Our target is a bacterial protein-tyrosine-phosphatase.

Here is its sequence: MEKIERRMKIVFVCTGNTCRSPMAEIVFKKLLAEKLGCHIHELPDKGFEILSGGLAAYDGMAASPNATIVVQKLGVSLEDHQSRYVDVDLIKHSDAVLVMTKNHLDIFQDRFHDQHLPVHMLSFSGSDISDPFGGDEKVYSQCLSEIQENLRHLVFKILS

And here is the minibinder we start from: SDAELDRLIRAWARAVRAGDAAGARRATERMLELGDAGRSNRRMTQVYDEFMRRGDFESAERANPFIAEFFLEDIRQKLKRR

Computed backbone of the complex, before any changes:
């Protein structure tokens, strides 16, 4: 009897899935692939399912142009990103859900309490990830820096 | 066992309420030895929710670093079991 390898599913959540959570998704993929010594496109074959969604998203929206610009400086792309509404199908069987703010955490817990999913703010110090919406490239770069700092910590802790 | 985790969670909660950081750390070190950080994290979160319901916001704030630690450890344990 063949045993199917278990996958690791991690979902990043913000409001619209066009700014913070797409940046978090692609940066986490980049950092994880670097740590594993592989390319981002190899992560599914290594058992990783890494997604993002928005608590108030419309499906099929592109990432913010400024989100795309700032992550491009890291050598990654959001050009193919399509926003997705957070529903049970997106989050079911997640090993971890990471939200950007305390308000996101409260909404997620109220909406999905019955799913018994492990959820936490991305910031392990308890600070909200700043909302770059309506900001210029510098504002998005600052937001990205906040995301990177927390994701480096996450990757270090989970792969130790 | 469930009984040992119950005992440790109660000890941790008492230490958190008392501001006894060393006692809280000792309890969580014992919980880590049980090898199911996800279960410990769920139980700690239930304690956090009780602190919030009672308006004991200082205890809730003291609980947060431990909850974060066990959230991360749960992911690490799941990765090792793959």
């Amino acid at each position: 009897m063949e045993k199917i390898e278990r996958r690791m599913k991690i979902v990043f959540v913000c409001t619209g899935n066009t700014c913070r959570s797409p940046m978090a998704e692609i940066v986490f993929k980049k950092l994880l692939a670097e740590k594993l010594g592989c390319h981002i496109h190899e992560l599914p074959d290594k058992g990783f399912e890494i997604l993002s969604g928005g608590l108030a998203a419309y499906d099929g929206m592109a990432a913010s142009p400024n989100a795309t610009i700032v992550v491009q400086k890291l050598g990654v792309s959001l050009e193919d990103h399509q926003s997705r509404y957070v529903d049970v199908d997106l989050i079911k069987h997640s090993d971890a859900v990471l939200v950007m703010t305390k308000n996101h955490l409260d909404i997620f817990q109220d909406r999905f309490h019955d799913q018994h999913l492990p959820v936490h703010m991305l910031s392990f110090s308890g600070s909200d990830i700043s909302d770059p919406f309506g900001g210029d490239e510098k504002v998005y770069s600052q937001c990205l820096s906040e995301i990177q700092e927390n994701l480096r910590h996450l990757v270090f802790k989970i792969l130790s | 066992s469930d009984a040992e985790l119950d005992r440790l969670i109660r000890a941790w909660a008492r230490a958190v309420r008392a501001g006894d950081a060393a006692g809280a750390r000792r309890a969580t070190e014992r919980m880590l030895e049980l090898g199911d950080a996800g279960r410990s994290n769920r139980r700690m979160t239930q304690v956090y929710d009780e602190f919030m319901r009672r308006g004991d916001f200082e205890s809730a704030e003291r609980a947060n670093p431990f909850i974060a630690e066990f959230f991360l450890e749960d992911i690490r344990q799941k990765l090792k079991r793959r």

Every structure and every effect on binding here is predicted by computation, not measured.

## Round 1: positions 68 and 76

We begin by editing the binder from A to L at position 68 and R to K at position 76. Predicted binding weakens relative to the parent, our best design so far.

L68 leans more fully on target H120 and F124 than alanine does, and K76 keeps target I158 while adding a hydrogen bond to the backbone of S160. But binder F71 loses target F124, and binder L72 loses target L154. The larger leucine may be displacing its neighbours.

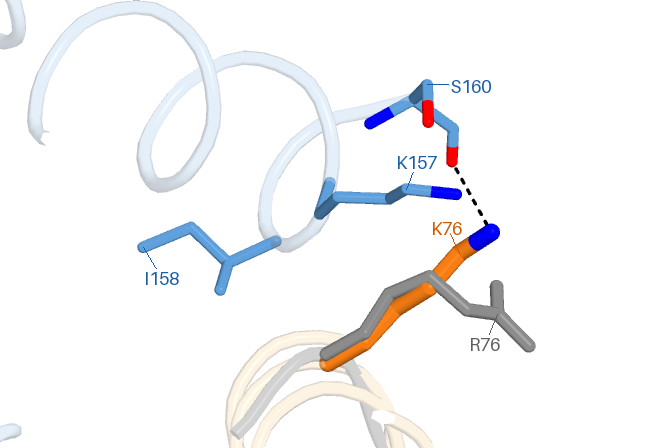
R to K at position 76, with the old side chain gray, the new one orange, and target K157, I158 and S160 blue. Dashes in these pictures mark polar contacts in a single prediction; a bond that most other predictions lack is treated as absent in the text.

## Round 2: positions 76 and 82

Next come R to K at position 76 and R to S at position 82. This variant is predicted to bind about as well, so the parent stays.

R82 hydrogen-bonds to the backbone of target R6 and K46 and rests against M8, G47 and F48. Serine only grazes R6. The K76 bond to target S160 and a new contact between binder I75 and target M8 may compensate.

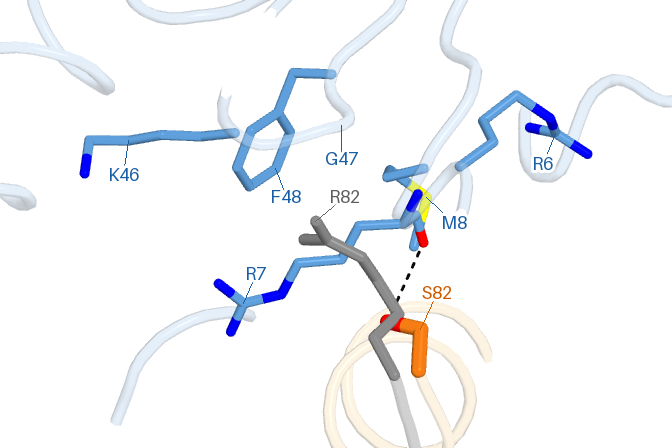
R to S at position 82, near target R6, M8, K46, G47 and F48.

## Round 3: positions 42 and 64

Now take R to Y at position 42 with N to Q at position 64. In the model, the pair likely favors complex formation, and both edits carry forward.

Neither original residue holds a steady contact. Afterwards, Y42 just brushes target H116, and Q64 still has no lasting partner. These contacts don't explain the gain.

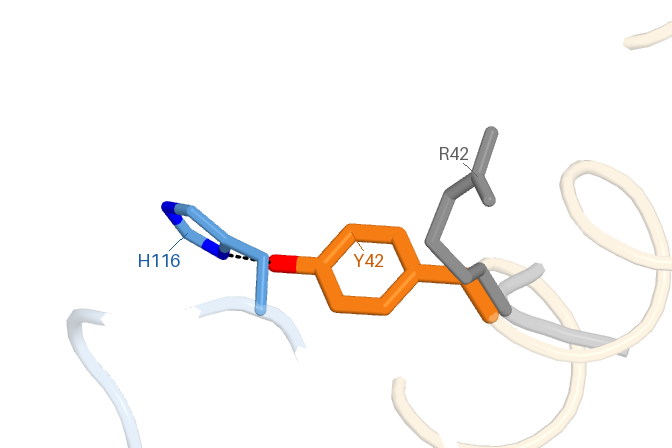
R to Y at position 42, beside target H116.

## Round 4: positions 78 and 79

After K to E at position 78 and L to A at position 79, predicted binding is sharply reduced.

The variant cannot be placed reliably, so we reason from the parent. There, K78 contacts target R6 and D95, and L79 sits against M8, F48 and I158. Glutamate might suit the target's arginine but repel its aspartate, while alanine offers much less hydrophobic surface. Either edit could be responsible.

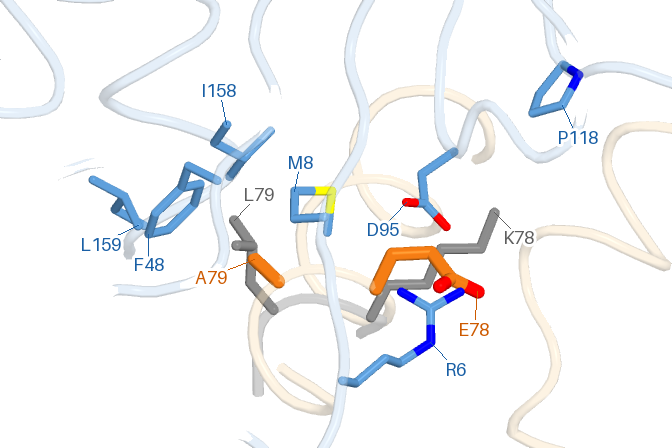
K to E at position 78 and L to A at position 79, overlaid on the parent's pose near target R6, M8, F48, D95 and I158.

## Round 5: positions 76 and 81

The edits are R to E at position 76 and R to A at position 81. The computed call is much weaker binding than the parent's.

Position 76 still meets target I158, and position 81 has no steady partner either way. Binder A68 gains target F124, while binder L72 loses target L154. Those shifts hardly explain so large a drop, though losing two positive charges and adding a negative one may matter.

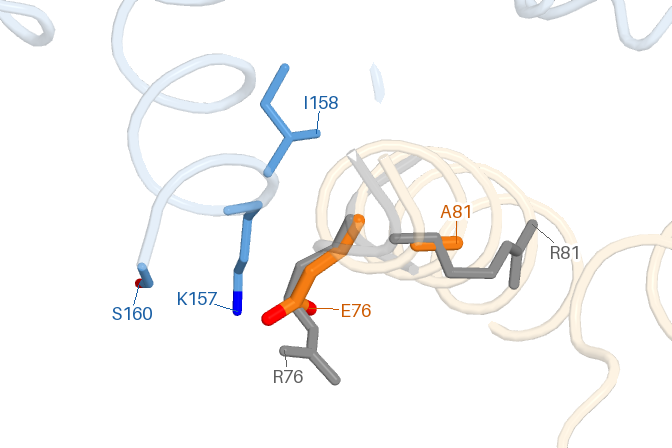
R to E at position 76 and R to A at position 81, with target K157, I158 and S160.

## Round 6: positions 65 and 79

The variant with P to R at position 65 and L to V at position 79 is predicted to bind better, and it becomes the parent.

Valine keeps target M8 but gives up F48 and I158. Position 65 makes no steady contact before or after. The gains appear on binder helix 3, where R39 meets target H116, and N41 meets target P118 and hydrogen-bonds to the backbone of V119. Replacing a proline in helix 4 may let the helices settle differently, but we cannot separate the edits here.

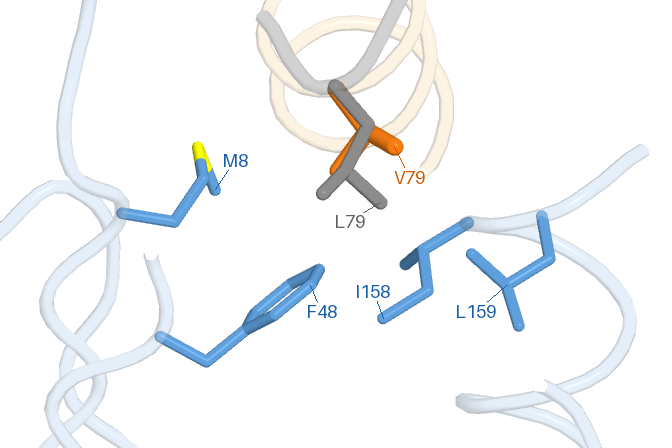
L to V at position 79, among target M8, F48, I158 and L159.

## Round 7: positions 49 and 74

Together, D to S at position 49 and D to E at position 74 likely disfavor the modelled complex.

D49 forms a salt bridge with target K102, despite the nearby negative charge of D106, and serine loses it. Position 74 stays at the fringe of target D95 and P118. Binder Q64 also loses its contacts, and binder K78 trades a backbone hydrogen bond for a salt bridge with target D95. The missing bridge to K102 is a plausible cause.

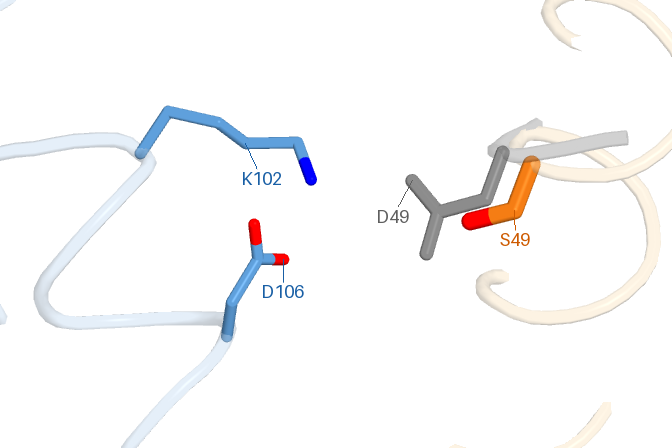
D to S at position 49, facing target K102 and D106.

## Round 8: positions 42 and 64

Following Y to A at position 42 and Q to E at position 64, we expect reduced binding.

In this parent, Y42 lies against target Q109 and H113, whereas alanine scarcely reaches Q109. Q64 hydrogen-bonds to the backbone of target F124 and touches G126, whereas glutamate bonds to H120 instead. Glutamine's amide can donate a hydrogen bond and a charged carboxylate cannot, which may explain the switch.

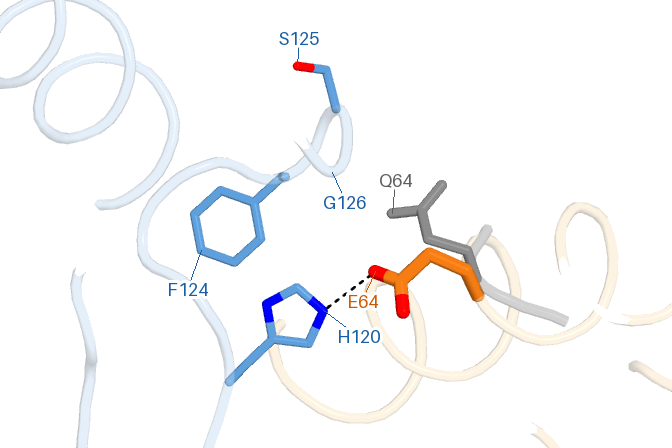
Q to E at position 64, with target H120, F124, S125 and G126.

## Round 9: positions 37 and 71

Here we have A to V at position 37 and F to W at position 71. Predicted binding falls far below the parent's.

Position 37 only skims target P118 either way. F71 nestles among target A96, L98, P118, V119, H120 and F124. Tryptophan keeps these, adding L154 and a hydrogen bond to the P118 backbone. Yet binder N41, A68 and K78 each lose packing. Perhaps the bigger ring fits only at the expense of the surrounding interface.

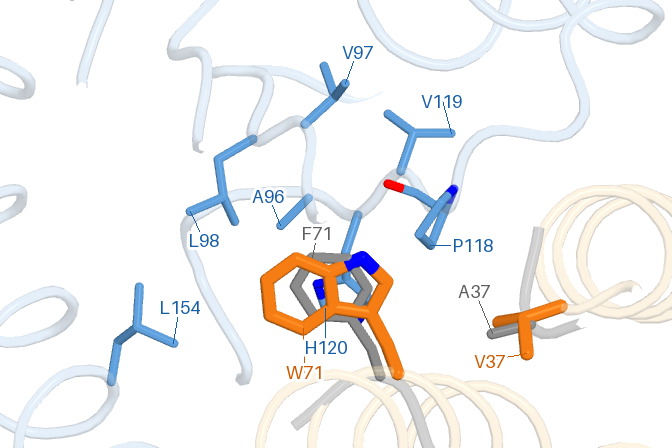
F to W at position 71 and A to V at position 37, with target A96, L98, P118, H120 and L154.

## Round 10: positions 41 and 68

The variant carrying N to M at position 41 and A to Y at position 68 is predicted to bind far worse.

No trustworthy arrangement emerges. Methionine lacks the amide of N41, which bonds to target V119 in the parent. Tyrosine may be too bulky where A68 meets target F124, echoing our suspicion about leucine.

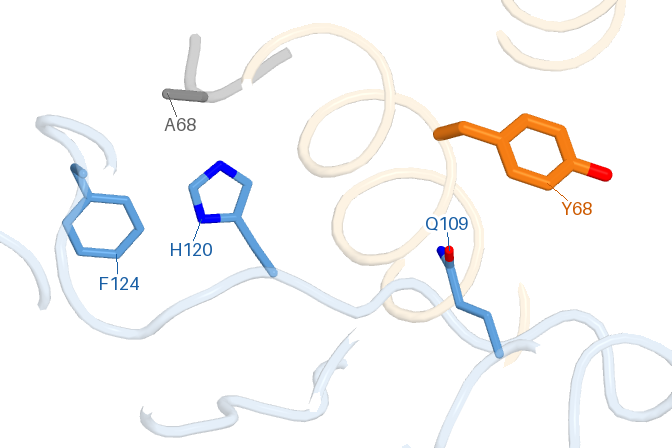
A to Y at position 68, superimposed on the parent's pose beside target Q109, H120 and F124.

## Round 11: positions 42 and 45

Combining Y to A at position 42 with T to N at position 45 likely leaves predicted complex formation about the same. We keep the parent.

Alanine again gives up the ring's contacts, while position 45 stays against target Q109. Since this pair is tolerated, suspicion in round 8 shifts toward E64, although N45 could be compensating here.

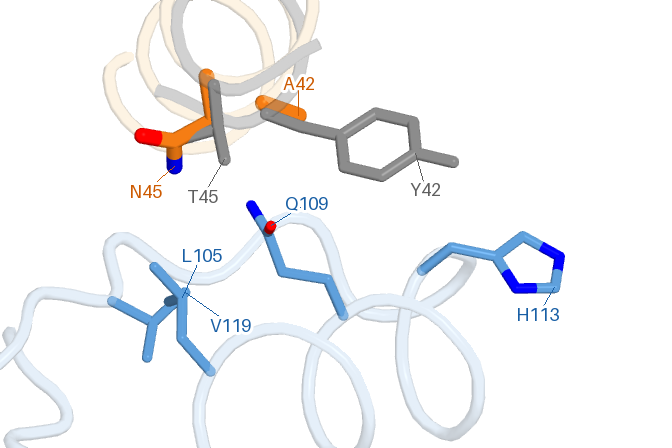
T to N at position 45 and Y to A at position 42, near target L105, Q109, H113 and V119.

## Round 12: positions 48 and 76

After Y to Q at position 48 and R to Y at position 76, computed binding is essentially unchanged, and neither edit is kept.

Position 48 loses target K102, and position 76 keeps target K157 but loses I158. A new salt bridge from binder E73 to target K157 may offset those losses.

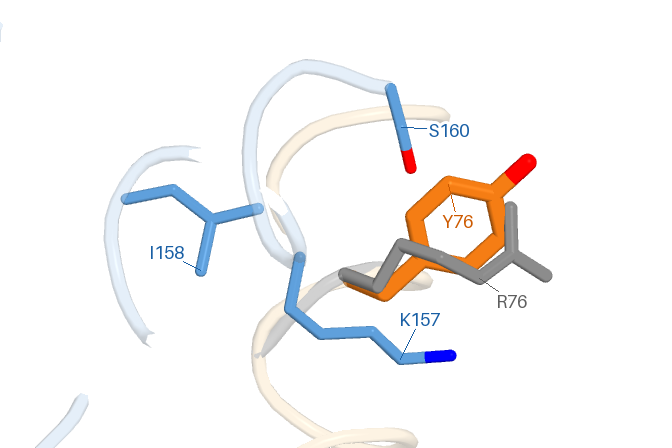
R to Y at position 76, alongside target K157, I158 and S160.

## Round 13: positions 38 and 48

For G to S at position 38 and Y to R at position 48, the prediction is weaker binding than the parent's.

Where glycine hardly engages, serine contacts target H116, L117 and P118 and bonds to the H116 backbone. However, binder R39, N41 and T45 all lose packing, as though helix 3 were nudged aside. Meanwhile, R48 only grazes target K102 and G126, replacing tyrosine's contact with that lysine with a possibly unwelcome positive charge.

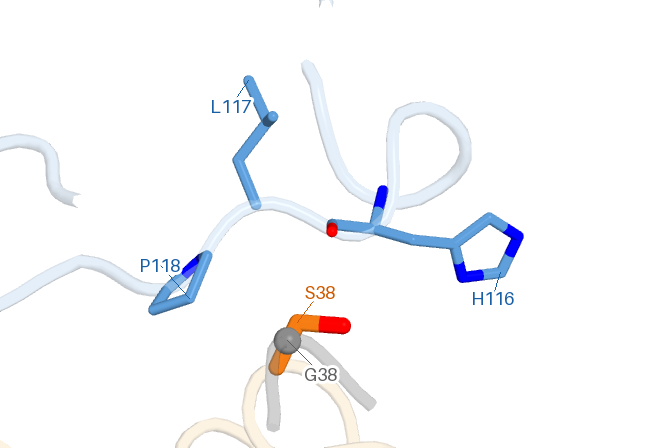
G to S at position 38, next to target H116, L117 and P118.

## Round 14: positions 49 and 75

With D to S at position 49 and I to A at position 75, the variant is expected to bind far worse.

Its placement is uncertain. Serine cannot form the bridge to target K102, and alanine removes most of the side chain that covers target A96 and I158. The drop exceeds round 7's, which shares the serine, suggesting that I75 is an important anchor.

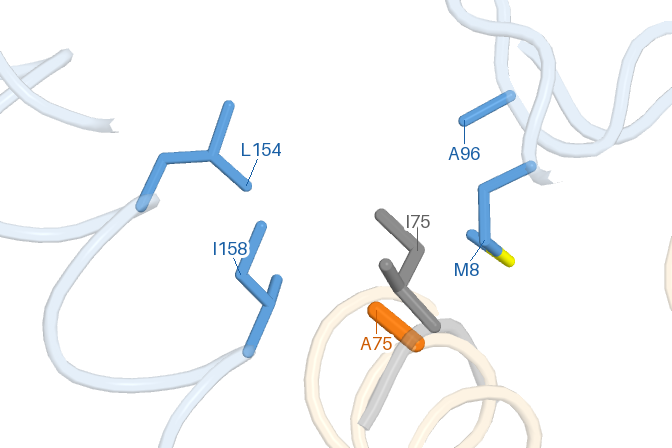
I to A at position 75, laid onto the parent's pose among target M8, A96, L154 and I158.

## Round 15: positions 68 and 78

Pairing A to K at position 68 with K to L at position 78 is predicted to strongly disfavor complex formation.

Again we have no dependable structure. Lysine would put a long, charged chain where alanine meets target F124. Leucine might preserve K78's contact with target M8, but its side chain cannot hydrogen-bond to the backbone of D95.

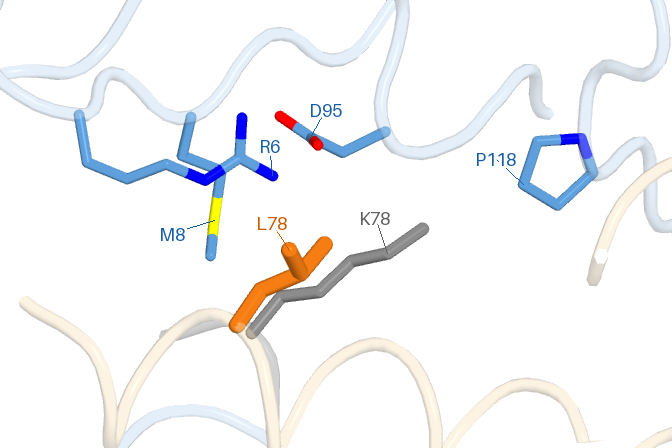
K to L at position 78, with target R6, M8, D95 and P118.

## Round 16: positions 64 and 79

After Q to N at position 64 and V to L at position 79, modelled binding is about unchanged, so the parent stands.

Both edits restore starting residues. N64 keeps the backbone bond to target F124 but loses G126. L79 regains target F48 and I158, while binder K78 loses target M8. This hints, without proving it, that the earlier gains owe more to Y42 and R65.

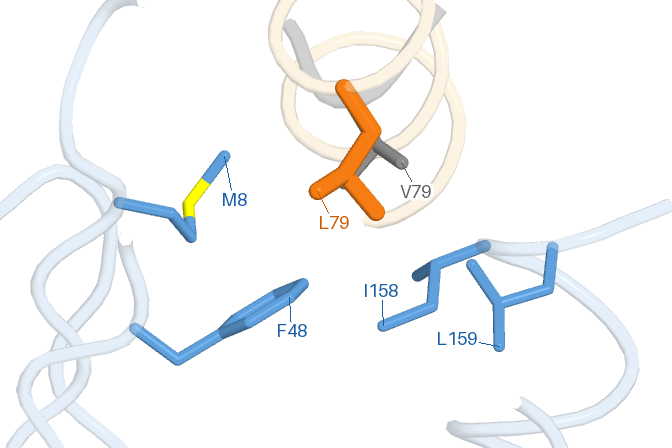
V to L at position 79, surrounded by target M8, F48, I158 and L159.

## Round 17: positions 41 and 71

Consider N to D at position 41 and F to L at position 71. Predicted binding weakens greatly relative to the parent.

D41 preserves the contacts with target P118 and V119. Leucine, though, retains only target H120 from phenylalanine's broad patch, and binder K78 and R82 lose backbone bonds to target D95 and R6, respectively. An underfilled patch seems the likelier cause, although the new charge may contribute.

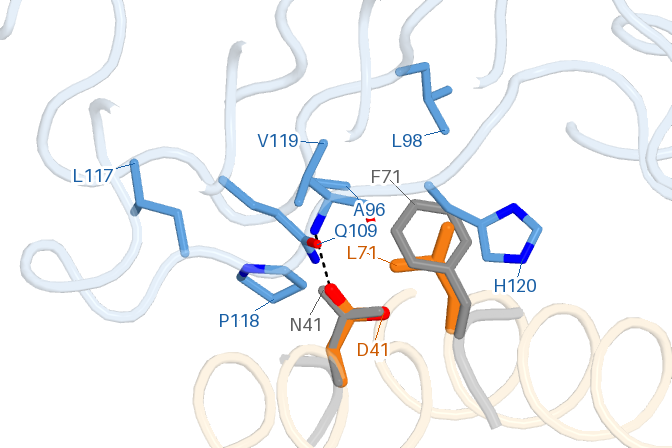
F to L at position 71 and N to D at position 41, near target A96, L98, P118, V119 and H120.

## What this target wants

The best design comes from round 6 and is predicted to bind far better than the start, with a confidently modelled interface. It carries R to Y at position 42, N to Q at position 64, P to R at position 65 and L to V at position 79.

Its sequence is: SDAELDRLIRAWARAVRAGDAAGARRATERMLELGDAGRSNYRMTQVYDEFMRRGDFESAERAQRFIAEFFLEDIRQKVKRR

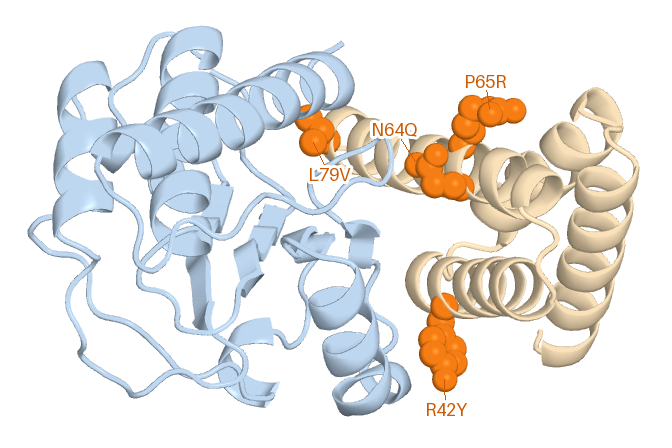
The whole final complex, with the target pale blue, the binder pale orange and side chains that differ from the start as orange spheres.

Because the edits come in pairs, our lessons about single positions are inferences. The predictions favor a hydrophobic face on binder helix 4: phenylalanine at 71 against the target's strands, leucine at 72, isoleucine at 75, and valine or leucine at 79. Around it, they favor a small alanine at 68, a neutral amide at 64 for the backbone of target F124, and lysine at 78 beside target D95. Arginine at 65 accompanies a gain without any steady contact.

On helix 3, they favor asparagine at 41 for the backbone of target V119 and aspartate at 49 opposite target K102. Binder Y42 and R82 add contacts, but each can be replaced in at least one pairing.

The predictions argue against extra bulk at 38 or 68, resizing F71, trimming 75 or 79 to alanine, and acidic residues at 64, 76 or 78. Above all, they favor side chains that fit without costing their neighbours a hold on the target.